# Side-chain swaps in an antibody Fv against a Mor transcription activator domain

The binder, an antibody Fv, covered a mostly helical surface of a Mor transcription activator domain-containing protein. Tyrosines and aliphatic side chains lay there among acidic and basic ones, and short loops completed the site.

Target sequence: MNAYELLILNRNILQVMDGVSLDVGDVKYIPVYQDYVRLSQEGHKKTYIMQYLSDEYNIAERTIYRIIDKFSTTVNI

Starting binder: VH: QVQLVQSGAELKKPGSSVKVSCKASGYIFTFMIMNWVKQAPGQGLEWIGRIAPSFDNIHYNQDFKDKATLTVDKSTNTAYMELSSLRSEDTAVYYCAREEAGRFADWGQGTLVTVSS VL: DIQMTQSPSTLSASVGDRVTITCKASENIERSLSWYQQKPGKAPKLLIYGASRLQTGVPSRFSGSGSGTDFTLTISSLQPDDFATYYCGQGLRGKSTFGQGTKVEVK

Folding the sequences together gives this model.
């Protein structure tokens, strides 16, 4: 399989990702989002969670807010 | 299934160093945080530190920051912990533990490090 | 750093007993608490996370409760397989800490 064939096989899902500005590289933020959901369920306030994630992953808080907003967006497949 | 396989037992002299490995399989290594835990003979659990492989971010217990060095090799899905300037009180079983969403659900089998003259 | 204090340190019990172990955090951790079981020569095993959520494959006789600073692990009817050492743990503020452990042994 070459890169063209990979692109064609996945064109529908790639169009959905493009529609919400989800990049392939965003997979590295999966643990960040999982921690956000967990800490919310454990009763922590959003401002605390953002500080926690920023320290835990060495990511600026502004970036954390952007990732959480993006990953929380509903998509239609 | 998730497996964490640690390197074998080590017998070391005071003043030397040791590097313990933890090879991970059954999950995407860079999506999870790896933790290290010390248990001295007959004692409780003592957290050493953790490393987030995707971000190369490390947190240490202050008691271990001059003792332990945590690294990962993403190409082999292996976490490492190096202990320097070994002393008799470093004699313990050392565990790696995979953290997913705040859970230490998967643990390595443990590596006994014995420090004696 | 957040200190975790367990009580009792040792508990003698018989099969069928209701066993209760407590854990106190030095500051409010909401429900960010886990419980682990460890048998001699074995790695710890996760039982409870999020203070009260049962890990997959853990028997329903195990339950957890509490929020804030005071937490409880309960075994509703102790089985032979439950004689072990139990630890509470938390991972807030960039650092994980464990209680000192509670050994549950045969009466």
């Amino acid at each position: 399989m070459n890169a063209y064939e990979l692109l064609i096989l996945n064109r529908n899902i790639l169009q959905v990702m493009d529609g919400v500005s989800l990049d392939v590289g965003d997979v590295k933020y999966i643990p960040v989002y999982q921690d956000y959901v967990r800490l919310s369920q454990e009763g922590h306030k959003k401002t605390y969670i953002m500080q926690y994630l920023s320290d835990e992953y060495n990511i600026a808080e502004r970036t954390i807010y952007r990732i959480i907003d993006k990953f929380s967006t509903t998509v239609n497949i | 299934q998730v497996q964490l396989v640690q390197s074998g037992a080590e017998l070391k002299k005071p003043g030397s160093s040791v590097k313990v490995s933890c090879k991970a399989s059954g999950y995407i290594f860079t999506f999870m945080i790896m933790n290290w835990v010390k248990q001295a003979p007959g004692q409780g659990l003592e957290w050493i530190g953790r490393i987030a492989p995707s971000f190369d971010n490390i947190h240490y217990n202050q008691d271990f920051k001059d003792k332990a060095t945590l690294t990962v090799d993403k190409s082999t899905n292996t976490a490492y912990m190096e202990l320097s300037s070994l002393r008799s009180e470093d004699t313990a079983v050392y565990y790696c533990a995979r953290e997913e969403a705040g859970r230490f659900a998967d643990w390595g089998q443990g590596t006994l490090v014995t420090v004696s003259s | 750093d957040i200190q975790m204090t367990q009580s009792p340190s040792t508990l003698s019990a018989s099969v069928g007993d209701r066993v209760t172990i407590t854990c106190k955090a030095s500051e409010n951790i909401e429900r960010s608490l886990s419980w682990y079981q460890q048998k001699p020569g074995k790695a710890p095993k996760l039982l409870i996370y999020g203070a009260s959520r049962l890990q997959t494959g853990v028997p329903s006789r195990f339950s957890g409760s509490g929020s804030g600073t005071d937490f409880t692990l309960t075994i509703s009817s102790l089985q032979p397989d439950d004689f072990a050492t139990y630890y509470c743990g938390q991972g807030l503020r960039g650092k994980s800490t464990f209680g000192q452990g509670t050994k549950v042994e045969v009466k």

Every structure and outcome here was computed, and none was measured in an experiment. Numbering runs sequentially along each chain rather than by an antibody scheme. Binder residues are marked heavy or light, and all other numbered residues belong to the target.

In the starting model, CDR-H2 sat over target E56 and Y57, CDR-H3 reached R38, and CDR-L1 lay along E42, G43 and H44.

## Heavy G to M at position 102, light E to Y at position 30

With these two swaps, binding was expected to fall far below that of the starting design. Heavy G102 in CDR-H3 had only grazed target D35 and R38, while light E30 had rested against the G43–H44 loop. The variant could not be placed reliably on the target, so neither swap could be singled out. The starting design was retained.

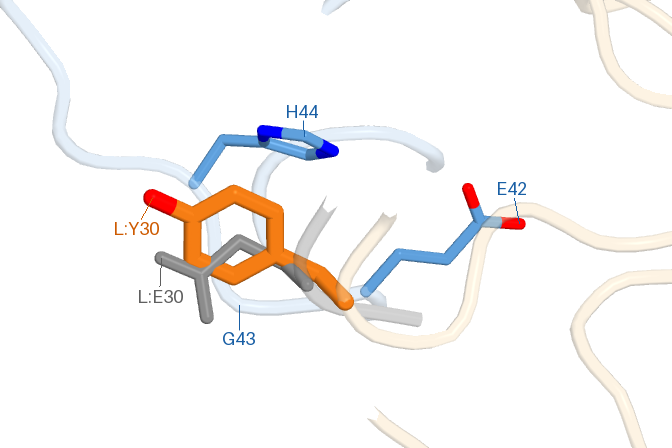
Light E to Y at position 30, with the old side chain gray, the new one orange, and target E42, G43 and H44 blue. These views use one predicted model apiece and draw its polar contacts as dashes; only those that persist from model to model count as bonds in the text.

## Heavy R to K at position 50, heavy F to E at position 55

Edited this way, the binder was predicted to bind far less strongly, and the pair was dropped. Heavy R50 had formed a salt bridge with target E56, and heavy F55 had nestled among K28, Y29, V32, Y57 and I59. No dependable pose emerged. Putting a carboxylate in that largely nonpolar patch was plausibly costly, though lysine's shorter reach may also have mattered.

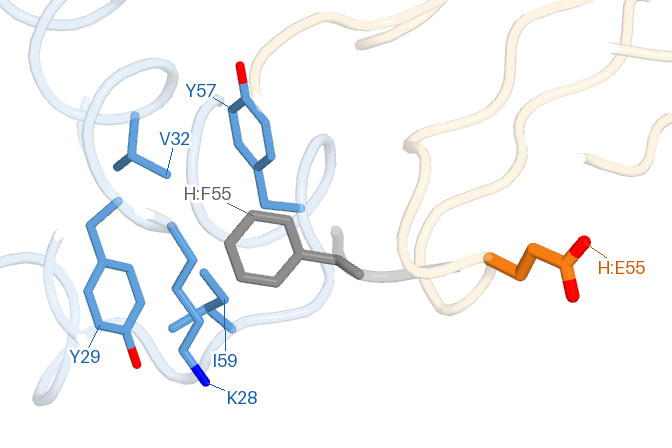
Heavy F to E at position 55, laid onto the earlier pose beside target K28, Y29, V32, Y57 and I59.

## Heavy A to V at position 52, heavy G to M at position 102

This pair was a predicted gain for binding and became the best design so far. Valine lay against target Y57, as alanine had. Methionine, replacing a residue with no side chain, reached L39 and Y52 and hydrogen-bonded to Y52 through its backbone.

The pose shifted too: heavy Y27 gained a hydrogen bond to Q34 and heavy N57 one to the Y57 backbone, while heavy A101 lost its bond to R38. Covering more nonpolar surface may have helped, but the same methionine had been in the first variant, so context mattered.

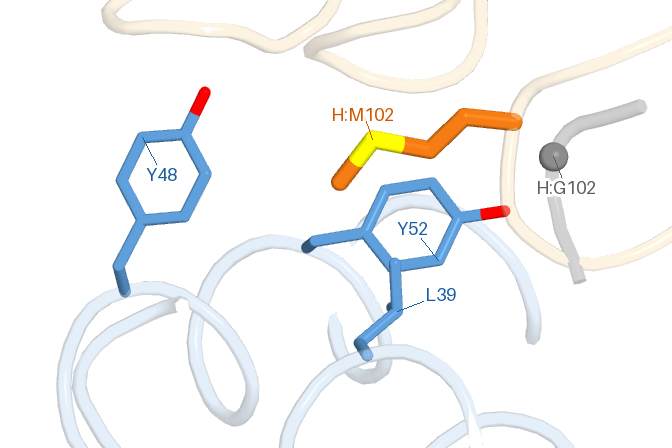
Heavy G to M at position 102, with the old binder laid onto the new pose near target L39, Y48 and Y52.

## Heavy E to Y at position 99, light Y to K at position 49

Once these swaps were made, binding was expected to drop sharply from the best design so far, and neither was kept. Heavy E99 had hydrogen-bonded to target Y52 while sitting near the like charge of E56. Light Y49, a framework residue, had leaned on E42. The variant had no trustworthy pose from which to read a cause.

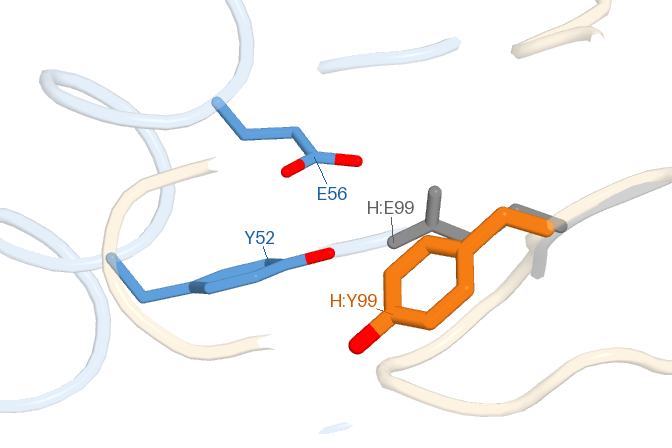
Heavy E to Y at position 99, laid onto the earlier pose with target Y52 and E56.

## Heavy V to K at position 52, heavy S to Y at position 54

With these CDR-H2 swaps, the modelled binder held the target much less strongly and was set aside. Lysine kept valine's contact with target Y57, also touched E56 and bonded to its backbone. Tyrosine met V27 and K28, where serine had skimmed K28 and P31. However, heavy F55 lost V32 and heavy E99 lost its bond to Y52, suggesting that the larger side chains disturbed the existing fit.

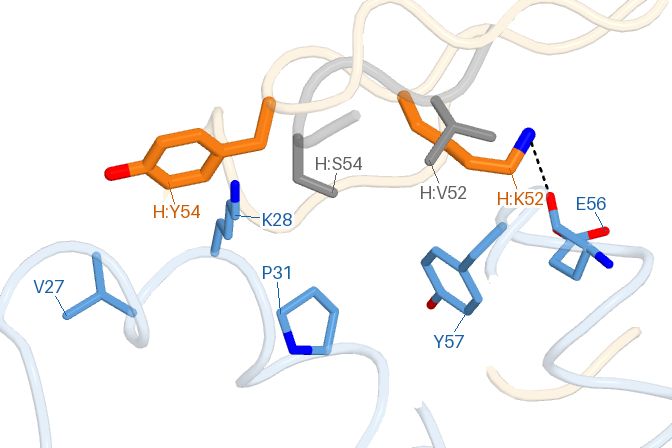
Heavy V to K at position 52 and S to Y at position 54, with target V27, K28, P31, E56 and Y57.

## Heavy F to V at position 55, light R to M at position 93

These swaps amounted to a large predicted loss and were discarded. Light R93 had made only glancing contact with target D55, whereas heavy F55 had spanned the patch around Y29 and Y57. Short, branched valine may have been unable to replace the ring, although without a reliable pose this remained an inference.

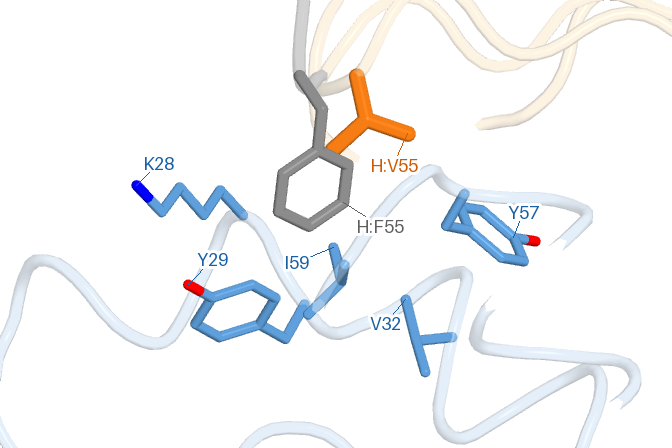
Heavy F to V at position 55, with target K28, Y29, V32, Y57 and I59.

## Heavy I to T at position 33, heavy E to K at position 99

In this variant, binding was expected to increase over the best design so far, and both swaps were carried forward. Heavy I33 had rested on target E56 and Y57, and threonine instead hydrogen-bonded to Y57. Lysine gave up glutamate's bond to Y52 but lay against E56 and formed a salt bridge with it. Heavy R50 added a bond to the E56 backbone, and heavy M102 reached Y48.

Turning repulsion into attraction at E56 was a likely benefit, though its share could not be separated from threonine's.

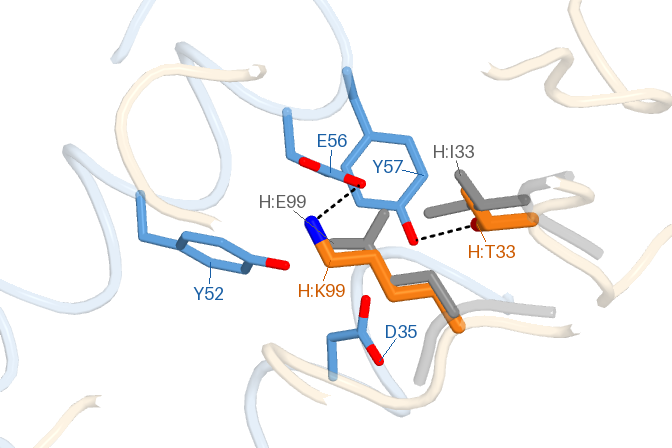
Heavy E to K at position 99 and I to T at position 33, with target D35, Y52, E56 and Y57.

## Heavy R to N at position 50, light Y to E at position 49

So altered, the binder was predicted to bind far more weakly, and the swaps were left behind. Asparagine scarcely reached target E56, which arginine had held by both side chain and backbone. Light E49 gained a salt bridge to R38 but put negative charge beside E42, the tyrosine's former partner. Heavy N57 also moved its backbone hydrogen bond from target Y57 to E56. Either swap could have been costly.

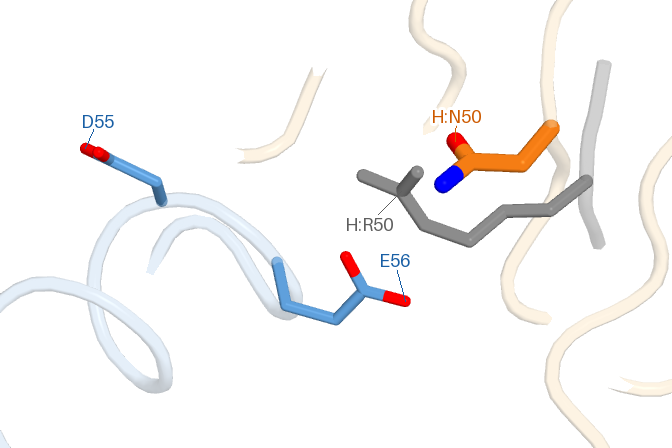
Heavy R to N at position 50, with target D55 and E56.

## Heavy V to A at position 52, heavy E to L at position 100

This pair made little difference to predicted binding and was not adopted. Alanine still touched target Y57, and leucine stayed against R38 without glutamate's salt bridge. Heavy T33 gained contacts with E56 and Y57, while heavy Y27 lost its bond to Q34. Neither the valine nor that salt bridge appeared essential, though opposing effects could have cancelled.

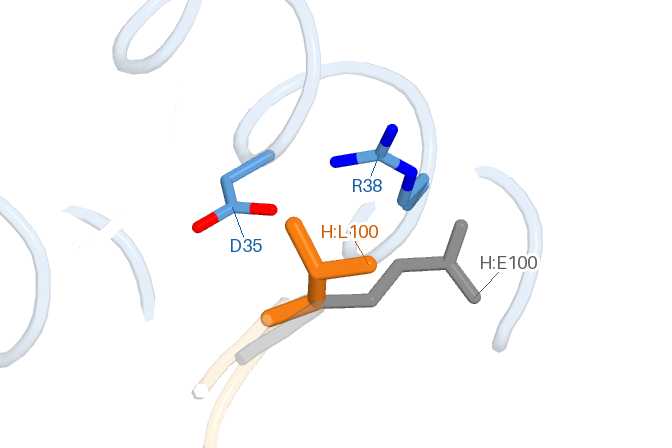
Heavy E to L at position 100, with target D35 and R38.

## Heavy R to M at position 50, heavy S to L at position 54

After these swaps, binding was expected to decrease, so the best design so far stood. Methionine remained against target E56 but lacked arginine's salt bridge and hydrogen bond. Leucine likewise touched K28 without serine's bond to its backbone, and heavy N57 again traded the Y57 backbone for that of E56. Nonpolar contact apparently did not make up for the polar interactions removed.

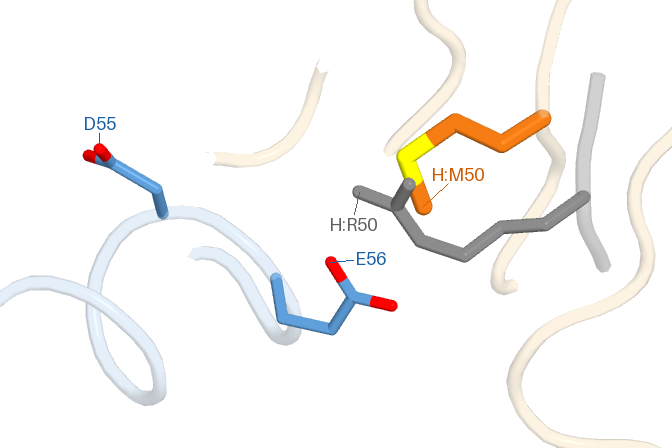
Heavy R to M at position 50, with target D55 and E56.

## Heavy F to Y at position 31, light R to K at position 53

Carrying these swaps, the binder was predicted to bind about as strongly as before, and they were not kept. Tyrosine preserved the ring's contact with target I30 and added P31. Lysine stayed against E42 but lacked arginine's bond to its backbone. Both sites seemed to tolerate a chemically similar replacement.

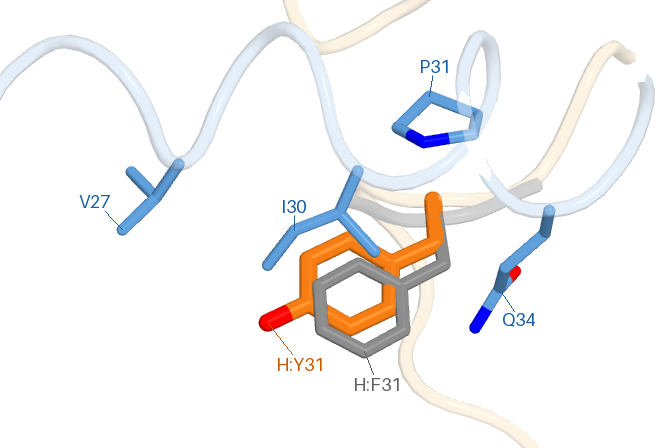
Heavy F to Y at position 31, with target V27, I30, P31 and Q34.

## Heavy F to Y at position 55, light R to I at position 93

Together these counted as a computed loss for binding and were dropped. Tyrosine retained target K28 and I59 but lost Y29, V32 and Y57, perhaps because its hydroxyl fitted the patch poorly. Isoleucine settled against Q51 and D55, where arginine had only brushed D55. Those contacts, and a new salt bridge from light E30 to K45, did not appear to compensate.

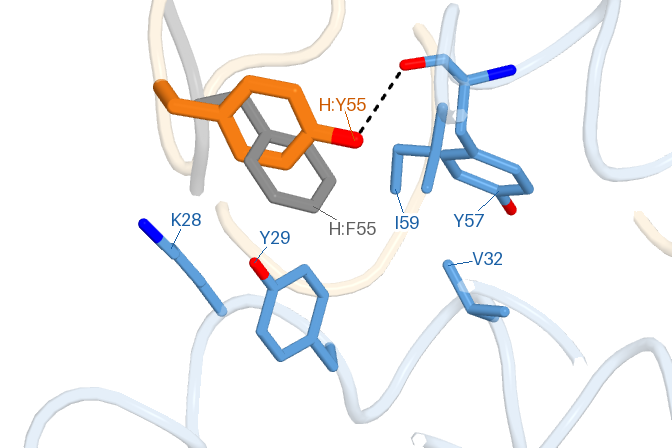
Heavy F to Y at position 55, with target K28, Y29, V32, Y57 and I59.

## Heavy S to R at position 54, light G to A at position 94

With this pair, binding was expected to stay level with the best design so far, which was retained. Arginine touched target K28 without serine's hydrogen bond. Alanine drew closer to D55 than glycine had and bonded to it through its own backbone. Heavy R50 lost its salt bridge to E56, so that bridge alone probably did not explain the earlier losses when this arginine was replaced.

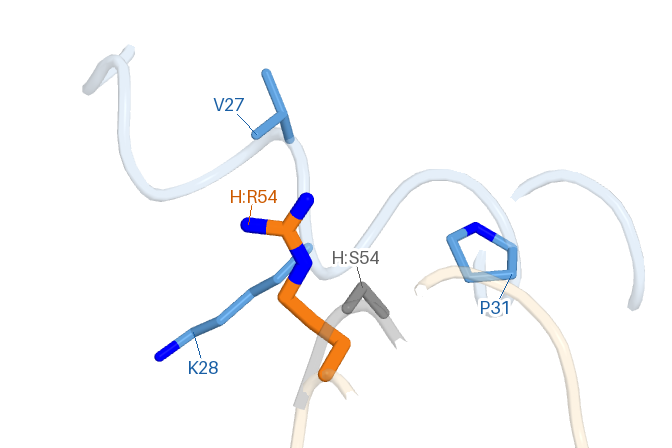
Heavy S to R at position 54, with target V27, K28 and P31.

## Heavy P to I at position 53, light G to S at position 91

Given these swaps, the binder was predicted to bind more strongly, making it the best design so far. Heavy position 53 had no steady target contact before or after, and light position 91 stayed at the fringe of Y52 and E56. Light R53 gained a hydrogen bond to the Q41 backbone. The swapped residues' contacts did not explain the gain, though replacing proline and glycine can change the shapes that loops prefer.

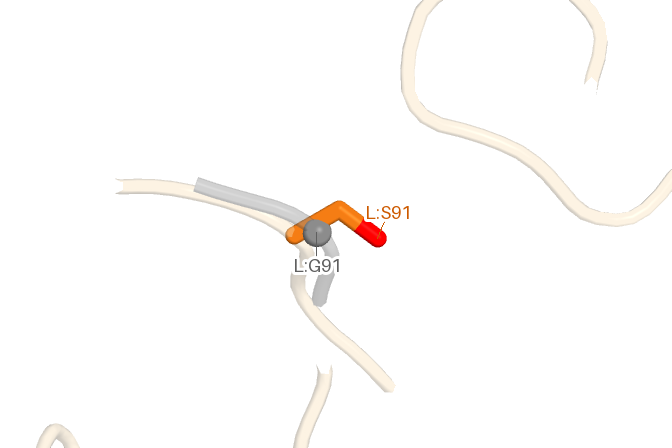
Light G to S at position 91, with no target residue near enough to be drawn.

## Heavy F to L at position 55, light L to V at position 92

These swaps were a non-event for predicted binding and went no further. Leucine kept target K28, Y29 and Y57 while giving up V32 and I59. Light V92 rested on Y48 like its predecessor, and light R53 lost its bond to Q41. Leucine may have sufficed because it still reached both tyrosines of the patch.

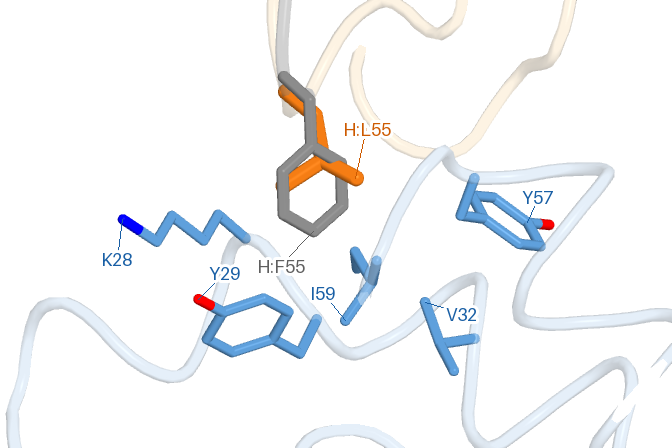
Heavy F to L at position 55, with target K28, Y29, V32, Y57 and I59.

## Heavy F to L at position 55, light E to Y at position 30

For this variant, binding was expected to remain about level, leaving the best design so far unchanged. Leucine again held target K28, Y29 and Y57, tyrosine took over glutamate's contact with Y48, and heavy R50 lost a bond to the D55 backbone. Light Y30 and heavy M102 had together brought a large predicted loss in the first variant, so their effect seemed to depend on the surrounding sequence.

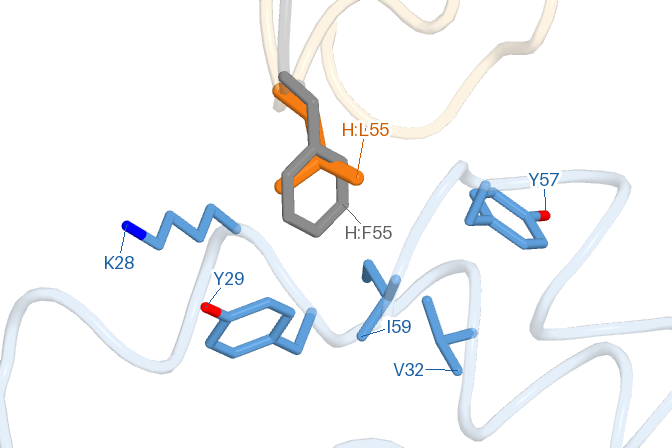
Heavy F to L at position 55, beside target K28, Y29, V32, Y57 and I59.

## Heavy R to F at position 103, light S to V at position 32

With these replacements, the modelled binder bound far less strongly, and neither was retained. Heavy R103 had sat near the like charge of target R38 but formed a salt bridge with E42, whereas phenylalanine simply lay against R38. Valine touched Y48 without serine's hydrogen bond. Light I29 also lost its backbone bond to Y48, and heavy E100 and heavy A101 lost their packing against R38. Removing the polar partners of E42 and Y48 probably outweighed any relief from repulsion.

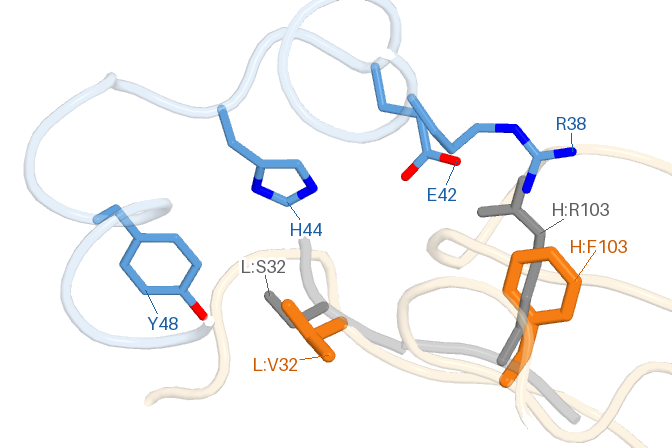
Heavy R to F at position 103 and light S to V at position 32, with target R38, E42, H44 and Y48.

## Heavy S to L at position 54, light L to W at position 92

This combination was a large predicted loss and was not taken up. Leucine touched target K28 without serine's hydrogen bond, and tryptophan replaced leucine against Y48. Heavy N57 switched from the Y57 backbone to that of E56, and light R53 lost its bond to E42. Since the serine's bond had been lost before without a net cost, poor accommodation of one or both new side chains seemed the likelier cause.

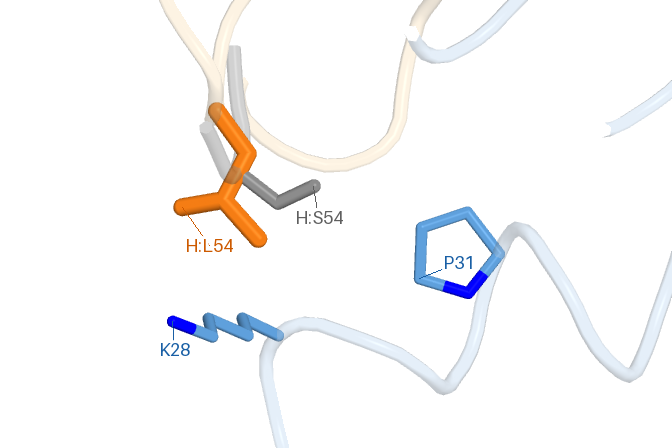
Heavy S to L at position 54, with target K28 and P31.

## The resulting design

The best design overall was predicted to bind far better than the start. Its heavy chain carried I to T at position 33, A to V at position 52, P to I at position 53, E to K at position 99 and G to M at position 102. Its light chain carried G to S at position 91. The interface was modelled with confidence.

Final sequence: VH: QVQLVQSGAELKKPGSSVKVSCKASGYIFTFMTMNWVKQAPGQGLEWIGRIVISFDNIHYNQDFKDKATLTVDKSTNTAYMELSSLRSEDTAVYYCARKEAMRFADWGQGTLVTVSS VL: DIQMTQSPSTLSASVGDRVTITCKASENIERSLSWYQQKPGKAPKLLIYGASRLQTGVPSRFSGSGSGTDFTLTISSLQPDDFATYYCGQSLRGKSTFGQGTKVEVK

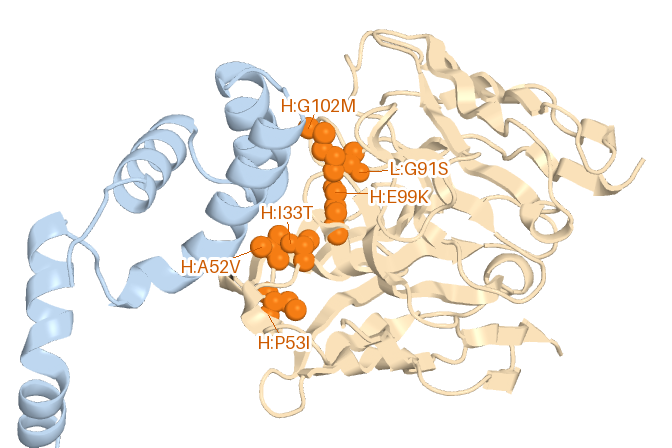
The whole final complex, with the target pale blue, the binder pale orange and side chains that differ from the start as orange spheres.

## What this target wants from a binder

The predictions favored long, basic side chains at heavy positions 50 and 99 around target E56, with a small hydroxyl-bearing residue at heavy 33 beside Y57. They favored nonpolar cover in two places: phenylalanine or leucine at heavy 55 against Y29 and Y57, and methionine at heavy 102 across L39, Y48 and Y52. Polar partners completed the interface, notably heavy R103 for E42, light S32 for Y48 and heavy N57 for the Y57 backbone. Heavy I53 and light S91 were favored together despite little direct contact.

The predictions went against variants that replaced heavy R50 or light Y49, put glutamate, valine or tyrosine at heavy 55, or made heavy 103 and light 32 nonpolar. Leucine or tyrosine at heavy 54, lysine at heavy 52 and tryptophan at light 92 also appeared only in variants predicted to be weaker. Because every swap came with a partner, these preferences for single positions remained inferences.